Minibinder designs against ClpS

The target was the ATP-dependent Clp protease adapter protein ClpS from a Caldilineaceae bacterium.

Target sequence: MVERMDVETFLSVAMNQDDPAAAVTVPGPDIATADPEVVTDRPPADVTAPLYKVLIHNDDVTPLDYVIRILRRIFMLSQELAEHVAETAHNEEVAIVVIRPRPEAEKLVGAARLQSRADGYPLTFSLEPDE

Starting binder sequence: DIRARLRAALEENRREIARLREELARGSEAGREEALRRYRDLIDMREELIDRFPRGGKELKREIRSVQKEYYDLLRDNGLLDEFAPYVERQAAR

Co-folded model of the target and the binder:
């Protein structure tokens, strides 16, 4: 049974890791981008920043309910999706958690790693380009 | 070669478990600190391997995972899990 989960520290870290400068500079949606000078008549290309998969990796230590809590609190997954991702990682060694632009993906992974280490767990995440 | 370095470090950590178990049974303060450090090192080793080889090195990843669990169990069995979070916080502080 998971004995020590510092929910208040967990929530405080997630709330305090907001990086408004990164969100302001290039917040994923580049809806204002258009290419009116292009001679082609196709609609503007998708200018969304390149996306990265956040991967969670299985280990033999971290309790399942802790993994689900991290996925819900930091990655904002529903209970059902968090359970599915955690089970997938257990059965397949690795699972996709979310797909985000790199700055956001790095921020989420950093918060999750930091919280996991503070709780004594070796839970590990990585990034992989989504194509 | 990163994999060769990590494998050598893994084998050293595996070999030290029996000695650390004896030191912790004696109440060695140096043994407690060393057990905490080696557990942290194993976590860092697996993170490095996964970051550098996200799709490769499956055998080494599994071996590190297994030794991580042995150290986790060593800490748990000796009442050191409650000391690991403060240990991590000290290293994160400036």
């Amino acid at each position: 049974m998971v004995e020590r989960m510092d929910v208040e520290t967990f929530l405080s870290v997630a709330m305090n890791q907001d990086d408004p400068a990164a969100a302001v500079t290039v917040p994923g949606p580049d809806i204002a981008t258009a290419d009116p000078e292009v001679v082609t008549d196709r609609p503007p290309a998708d200018v969304t920043a390149p996306l990265y998969k956040v991967l969670i990796h299985n280990d033999d230590v971290t309790p399942l309910d802790y993994v689900i809590r991290i996925l819900r609190r930091i990655f904002m997954l529903s209970q059902e999706l968090a359970e599915h991702v955690a089970e997938t990682a257990h059965n397949e060694e690795v699972a996709i958690v979310v797909i985000r632009p790199r700055p956001e993906a790095e921020k989420l992974v950093g918060a999750a790693r930091l919280q996991s280490r503070a709780d004594g767990y070796p839970l590990t995440f990585s990034l992989e380009p989504d194509e | 070669d990163i994999r060769a370095r990590l494998r050598a470090a893994l084998e050293e950590n595996r070999r030290e478990i029996a000695r650390l178990r004896e030191e912790l049974a004696r109440g060695s303060e140096a043994g407690r600190e060393e057990a905490l450090r080696r557990y942290r090192d194993l976590i860092d080793m697996r993170e490095e391997l996964i970051d550098r080889f996200p799709r490769g090195g499956k055998e080494l990843k599994r071996e590190i995972r297994s030794v991580q669990k042995e150290y986790y169990d060593l800490l748990r069995d000796n009442g050191l899990l409650d000391e690991f979070a403060p240990y991590v916080e000290r290293q994160a502080a400036r």

All structures and binding outcomes here were predicted by computation, and none was measured.

Variant 1. D51N and E59R, made in the starting binder, were predicted to boost binding. In helix 2, D51 had formed a salt bridge with target R113, whereas neutral N51 only grazed target F125 and S126. Binder position 59, in helix 3, had no lasting target contact before or after, so the contacts did not explain the gain. This variant became the current lead.

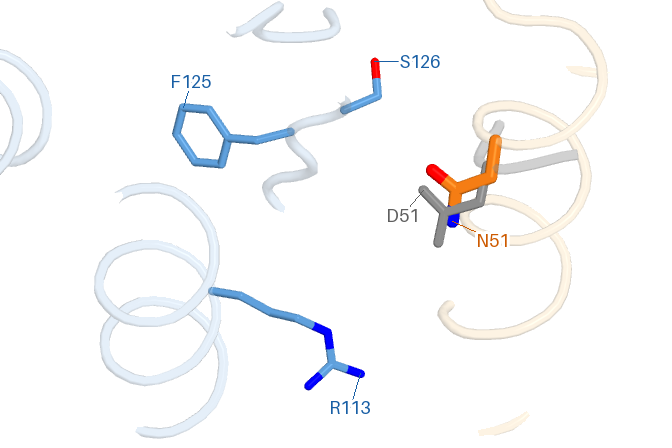
D51N near target R113, F125 and S126, with the old side chain gray, the new one orange and target residues blue. Only one of the repeated predictions is pictured each time, with dashes for its possible hydrogen bonds; the description keeps to bonds found in a majority of the models.

Variant 2. The calculation disfavored R65N with Q68F, both in helix 3. Binder R65 had formed salt bridges with target D60 and E93, while the short, uncharged asparagine only brushed the target's N58–D60 loop. F68 kept its predecessor's contact with target P122 and added V61. The lost charge pairing may have outweighed that packing, though neither edit was tested alone. The lead was unchanged.

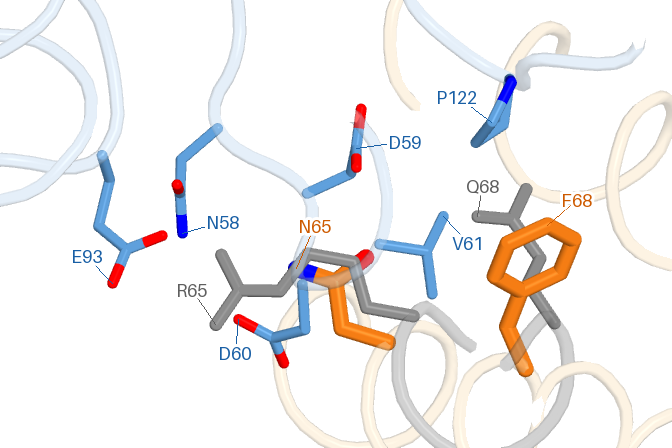
R65N and Q68F with target N58, D59, D60, V61, E93 and P122.

Variant 3. R46F, in helix 2, was predicted to boost binding. The arginine had hydrogen-bonded to the backbone of target N58, and the phenylalanine instead lay against target H57 and T124. An aromatic ring probably covered this strand-and-loop surface better than a flexible, charged side chain. The edit was carried forward in the current lead.

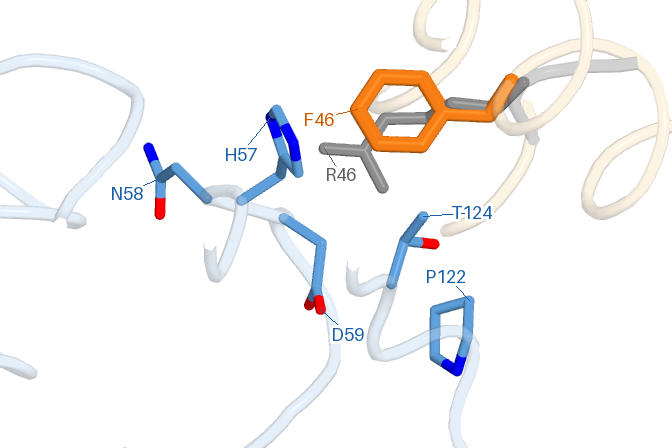
R46F with target H57, N58, D59, P122 and T124.

Variant 4. Y39V with P54E was predicted to diminish binding sharply. In the lead, Y39 of helix 2 hydrogen-bonded to the backbone of target G120, and the binder's loop residue P54 just reached target H57. The variant could not be placed reliably on the target. Valine cannot supply that hydrogen bond, a plausible cause, but replacing the rigid proline may also have mattered. Both edits were dropped.

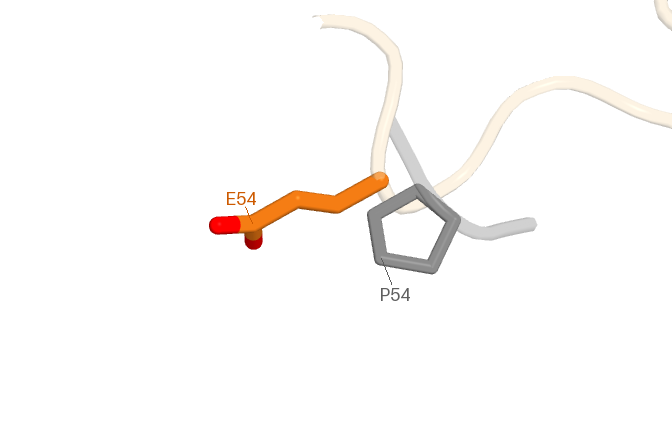
P54E, with the variant laid onto the earlier design's pose and no target residue close enough to draw.

Variant 5. R65Y with R76W was strongly disfavored by the calculation. Binder Y65 still rested against target N58, D59 and D60, but a hydrogen bond to E93 replaced the arginine's salt bridges. Also in helix 3, R76 had grazed target M1, while W76 found no stable partner. The binder shifted on the target, and this variant could not show which edit was responsible. The lead stood.

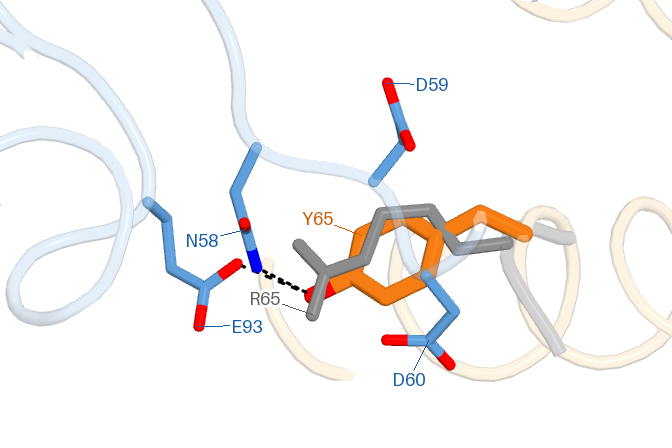
R65Y with target N58, D59, D60 and E93, the old binder laid onto the new pose.

Variant 6. R65Y with A85G left predicted binding about the same. Binder Y65 again lay along the target's acidic loop, now hydrogen-bonding to N58 and E93. In helix 4, G85 gave up most of the alanine's contact with target A118. Tyrosine could therefore stand in at position 65, which suggested that variant 5 had suffered from R76W or from that particular combination. Neither edit was kept.

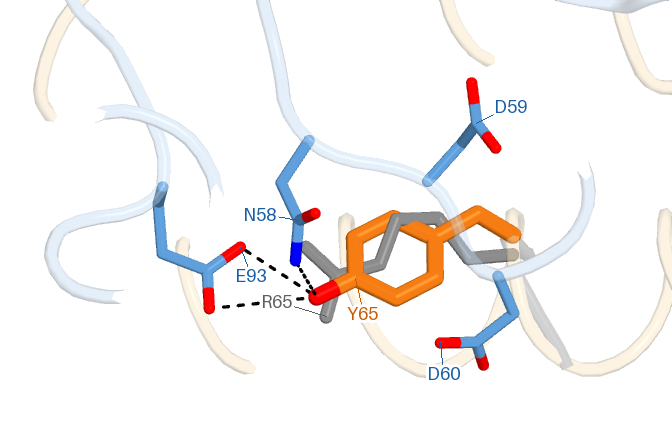
R65Y with target N58, D59, D60 and E93.

Variant 7. Predicted binding diminished greatly with Y39L and R65K. Leucine lost the tyrosine's hydrogen bond to target G120 and made no persistent contact. Lysine retained the salt bridge to target E93 but not to D60, and the binder moved, taking its Y72 away from target Y121. As in variant 4, the loss of Y39 was a suspect, though it was not isolated. The lead remained variant 3.

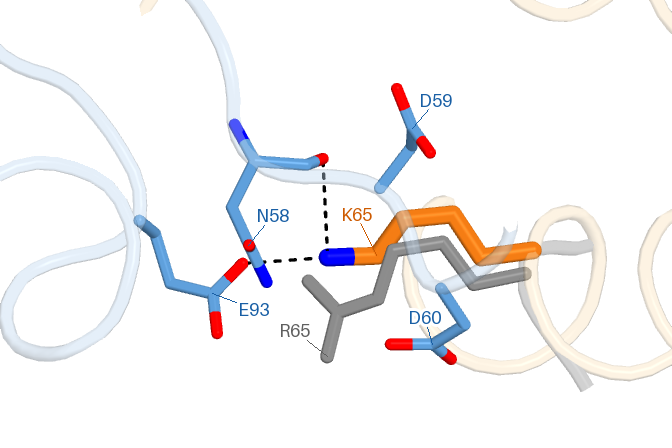
R65K with target N58, D59, D60 and E93, the old binder laid onto the new pose.

Variant 8. The calculation favored I43M with I50V, both in helix 2. M43 sat against target R117 and P122 as isoleucine had, and the smaller V50 kept target H57 but let go of T124. Nearby, binder D44 gained salt bridges with target R113 and R117, and binder E47 gained packing against R113. The pair may have let the helix settle better against these arginines. Both edits entered the current lead.

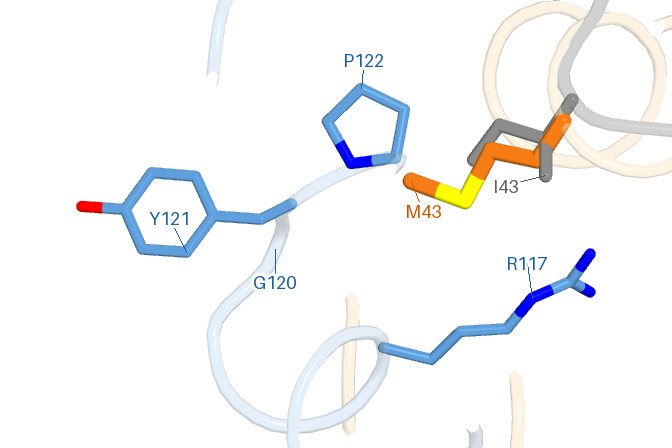
I43M with target R117, G120, Y121 and P122.

Variant 9. M43I with K58F made no appreciable difference to predicted binding. Binder I43 touched the same target residues, R117 and P122, but the D44 salt bridges and E47 packing gained in variant 8 disappeared. In helix 3, F58 leaned on target E93, which the lysine had only skimmed. Either the effects offset each other or methionine mattered little. The lead was retained.

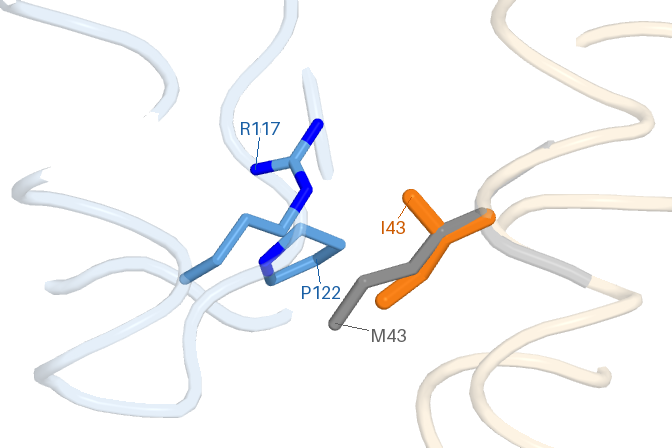
M43I with target R117 and P122, the old binder laid onto the new pose.

Variant 10. M43F with F46Y was predicted to diminish binding. Binder F43 spread beyond target R117 and P122 to G120 and Y121. Y46 hydrogen-bonded to the backbone of target N58, as the original arginine had, and kept T124 but lost H57. The binder shifted and its A85 left target A118, so the added bulk may have disturbed the fit. Both edits were set aside.

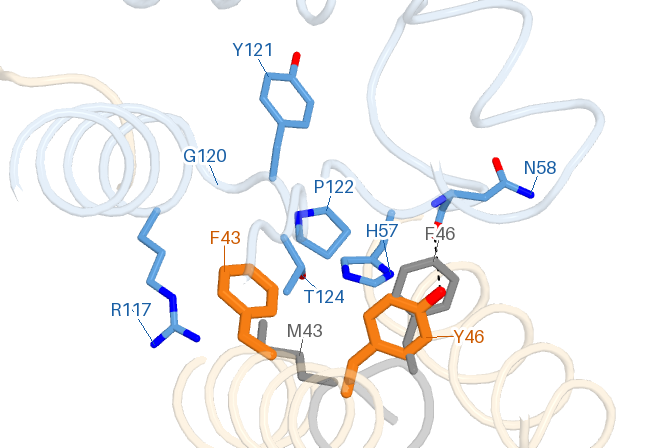
M43F and F46Y with target H57, N58, R117, G120, Y121, P122 and T124.

Variant 11. M43E on its own was disfavored by the calculation. The glutamate preserved contact with target R117 and P122 and added a salt bridge to R117. Elsewhere, despite some new contacts, binder R65 lost its salt bridge to target D60 and binder A85 lost target A118. Burying a charge beside the nonpolar proline may have cost more than the new ion pair returned. The lead kept M43.

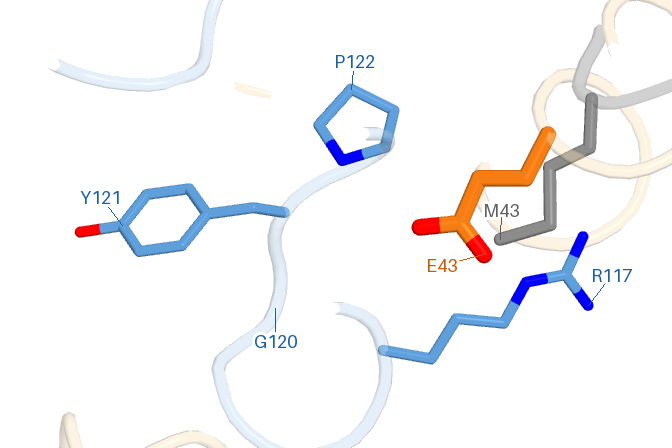
M43E with target R117, G120, Y121 and P122.

Variant 12. Predicted binding held level with R40H and K69R. In helix 2, H40 hydrogen-bonded to target R117, which the arginine had hardly reached. In helix 3, R69 kept the lysine's contacts with target D60 and V61 and added a hydrogen bond to the D60 backbone. Such bonds may gain little when they compete with water. Neither edit was adopted.

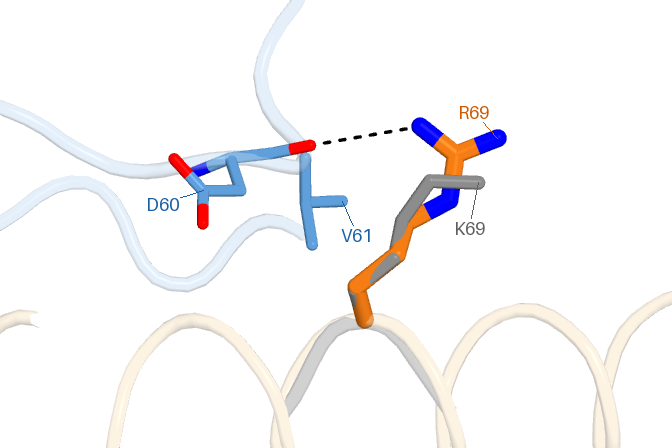
K69R with target D60 and V61.

Variant 13. R62A, in helix 3, was essentially neutral in the calculation. The arginine had only glanced off target E93, and alanine made no regular contact. Binder R65 also lost its packing against target N58. R62 thus appeared to contribute little, despite its acidic neighbor on the target. The lead did not change.

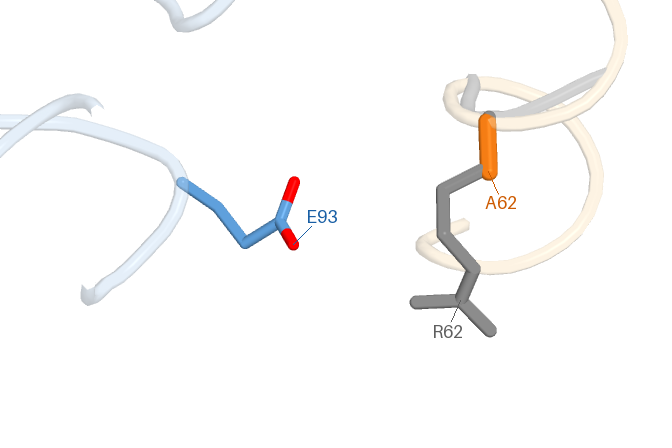
R62A with target E93.

Variant 14. R40W with P54V neither boosted nor diminished predicted binding noticeably. Binder W40 lay against target R117 and V54 against target L55, firming up previously faint contacts. Binder V88 also met target R117 and A118, while binder R65 lost packing with target N58. Extra nonpolar contact at these positions brought no evident net benefit, and the edits were not carried forward.

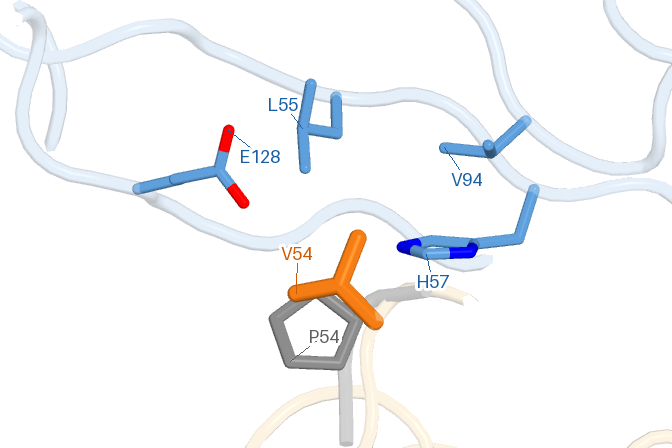
P54V with target L55, H57, V94 and E128.

Variant 15. Y39M alone was predicted to diminish binding severely. Methionine lost the hydrogen bond to the backbone of target G120 and formed no durable contact. Binder D44 also lost its salt bridge to target R113, and binder Q68 came away from target P122. This single edit suggested that the tyrosine anchored the surrounding interface, and that its loss could account for variants 4 and 7. Y39 stayed in the lead.

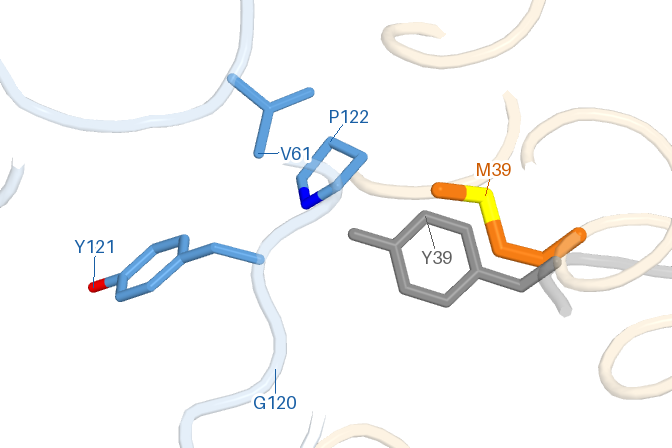
Y39M with target V61, G120, Y121 and P122.

Variant 16. The calculation heavily disfavored Y39E with P54E. No dependable binding arrangement emerged, so new contacts could not be assigned. Glutamate lacks both the ring and the hydroxyl that tyrosine offered target G120. Binder P54 had lightly touched target L55, H57, V94 and E128, where a negative charge might be unwelcome, but P54E was never tested with Y39 intact. The lead was unchanged.

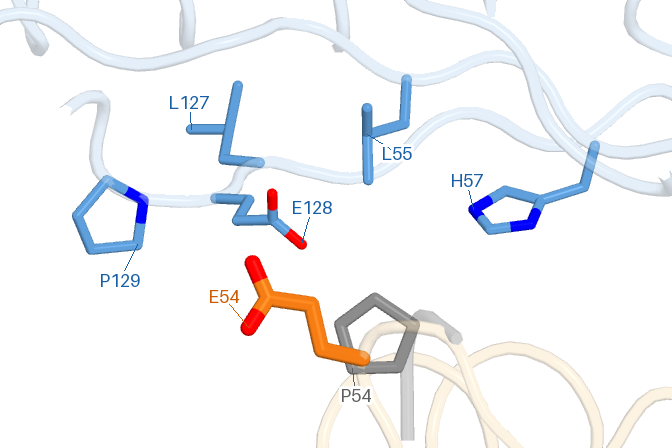
P54E with target L55, H57, L127, E128 and P129, the variant laid onto the earlier design's pose.

Variant 17. N51A with R55F left predicted binding much as it was. Binder A51, like the asparagine, only brushed target S126. In the binder's loop, R55 had paired with target E128 while lying near the like-charged K53, and F55 instead rested against target L55 and V94. Nonpolar packing seemed a roughly even trade for that mix of attraction and repulsion. Neither edit was kept.

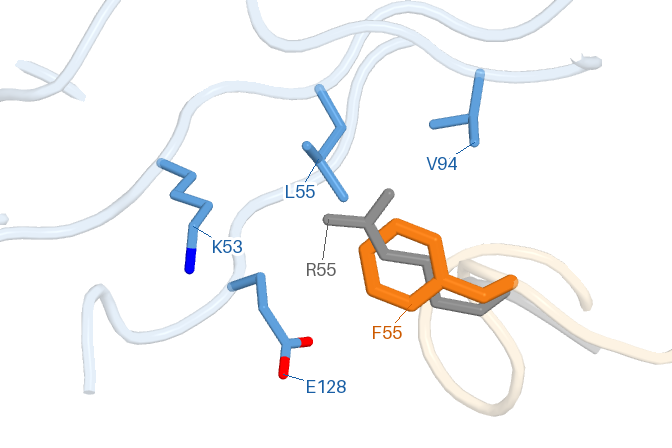
R55F with target K53, L55, V94 and E128.

The best design overall was variant 8, carrying I43M, R46F, I50V, D51N and E59R. The calculation strongly favored it over the starting binder and modelled its interface with confidence.

Final binder sequence: DIRARLRAALEENRREIARLREELARGSEAGREEALRRYRDLMDMFEELVNRFPRGGKRLKREIRSVQKEYYDLLRDNGLLDEFAPYVERQAAR

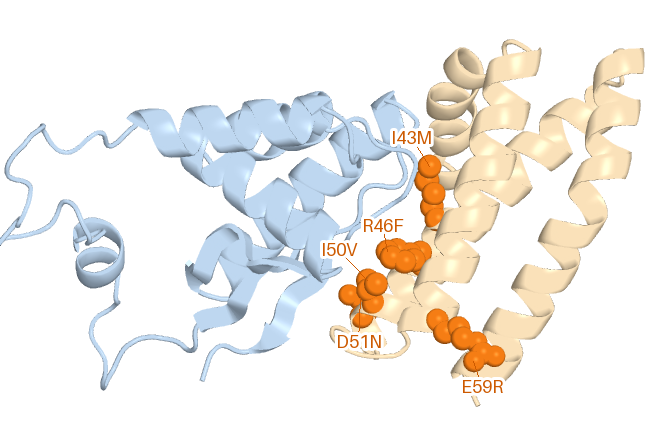
The final complex, with the target pale blue, the binder pale orange and side chains that differ from the start as orange spheres.

Against this target, the predictions favored tyrosine at binder position 39, hydrogen-bonded to the backbone of target G120, and phenylalanine at 46, covering target H57 and T124. They favored a medium-sized nonpolar residue at 43 against target R117 and P122, with M43 and V50 gaining as a pair. In the best model, acidic D44 and E47 of the binder met target R113 and R117, although these positions were never varied. Binder Q68, K69, Y72, F84 and A85 added packing around target D60, V61, A118 and G120–P122.

The target's N58–D60 loop and E93 appeared to suit a long side chain at binder position 65 that could form salt bridges or hydrogen bonds: arginine or, in one pairing, tyrosine. Binder positions 40, 51, 55 and 62 tolerated the substitutions tried. The predictions argued most strongly against replacing Y39, and also against glutamate at 43. Less certainly, because the edits came in pairs, they disfavored added aromatic bulk at 43 and 46 together, a short side chain at 65 and tryptophan at 76.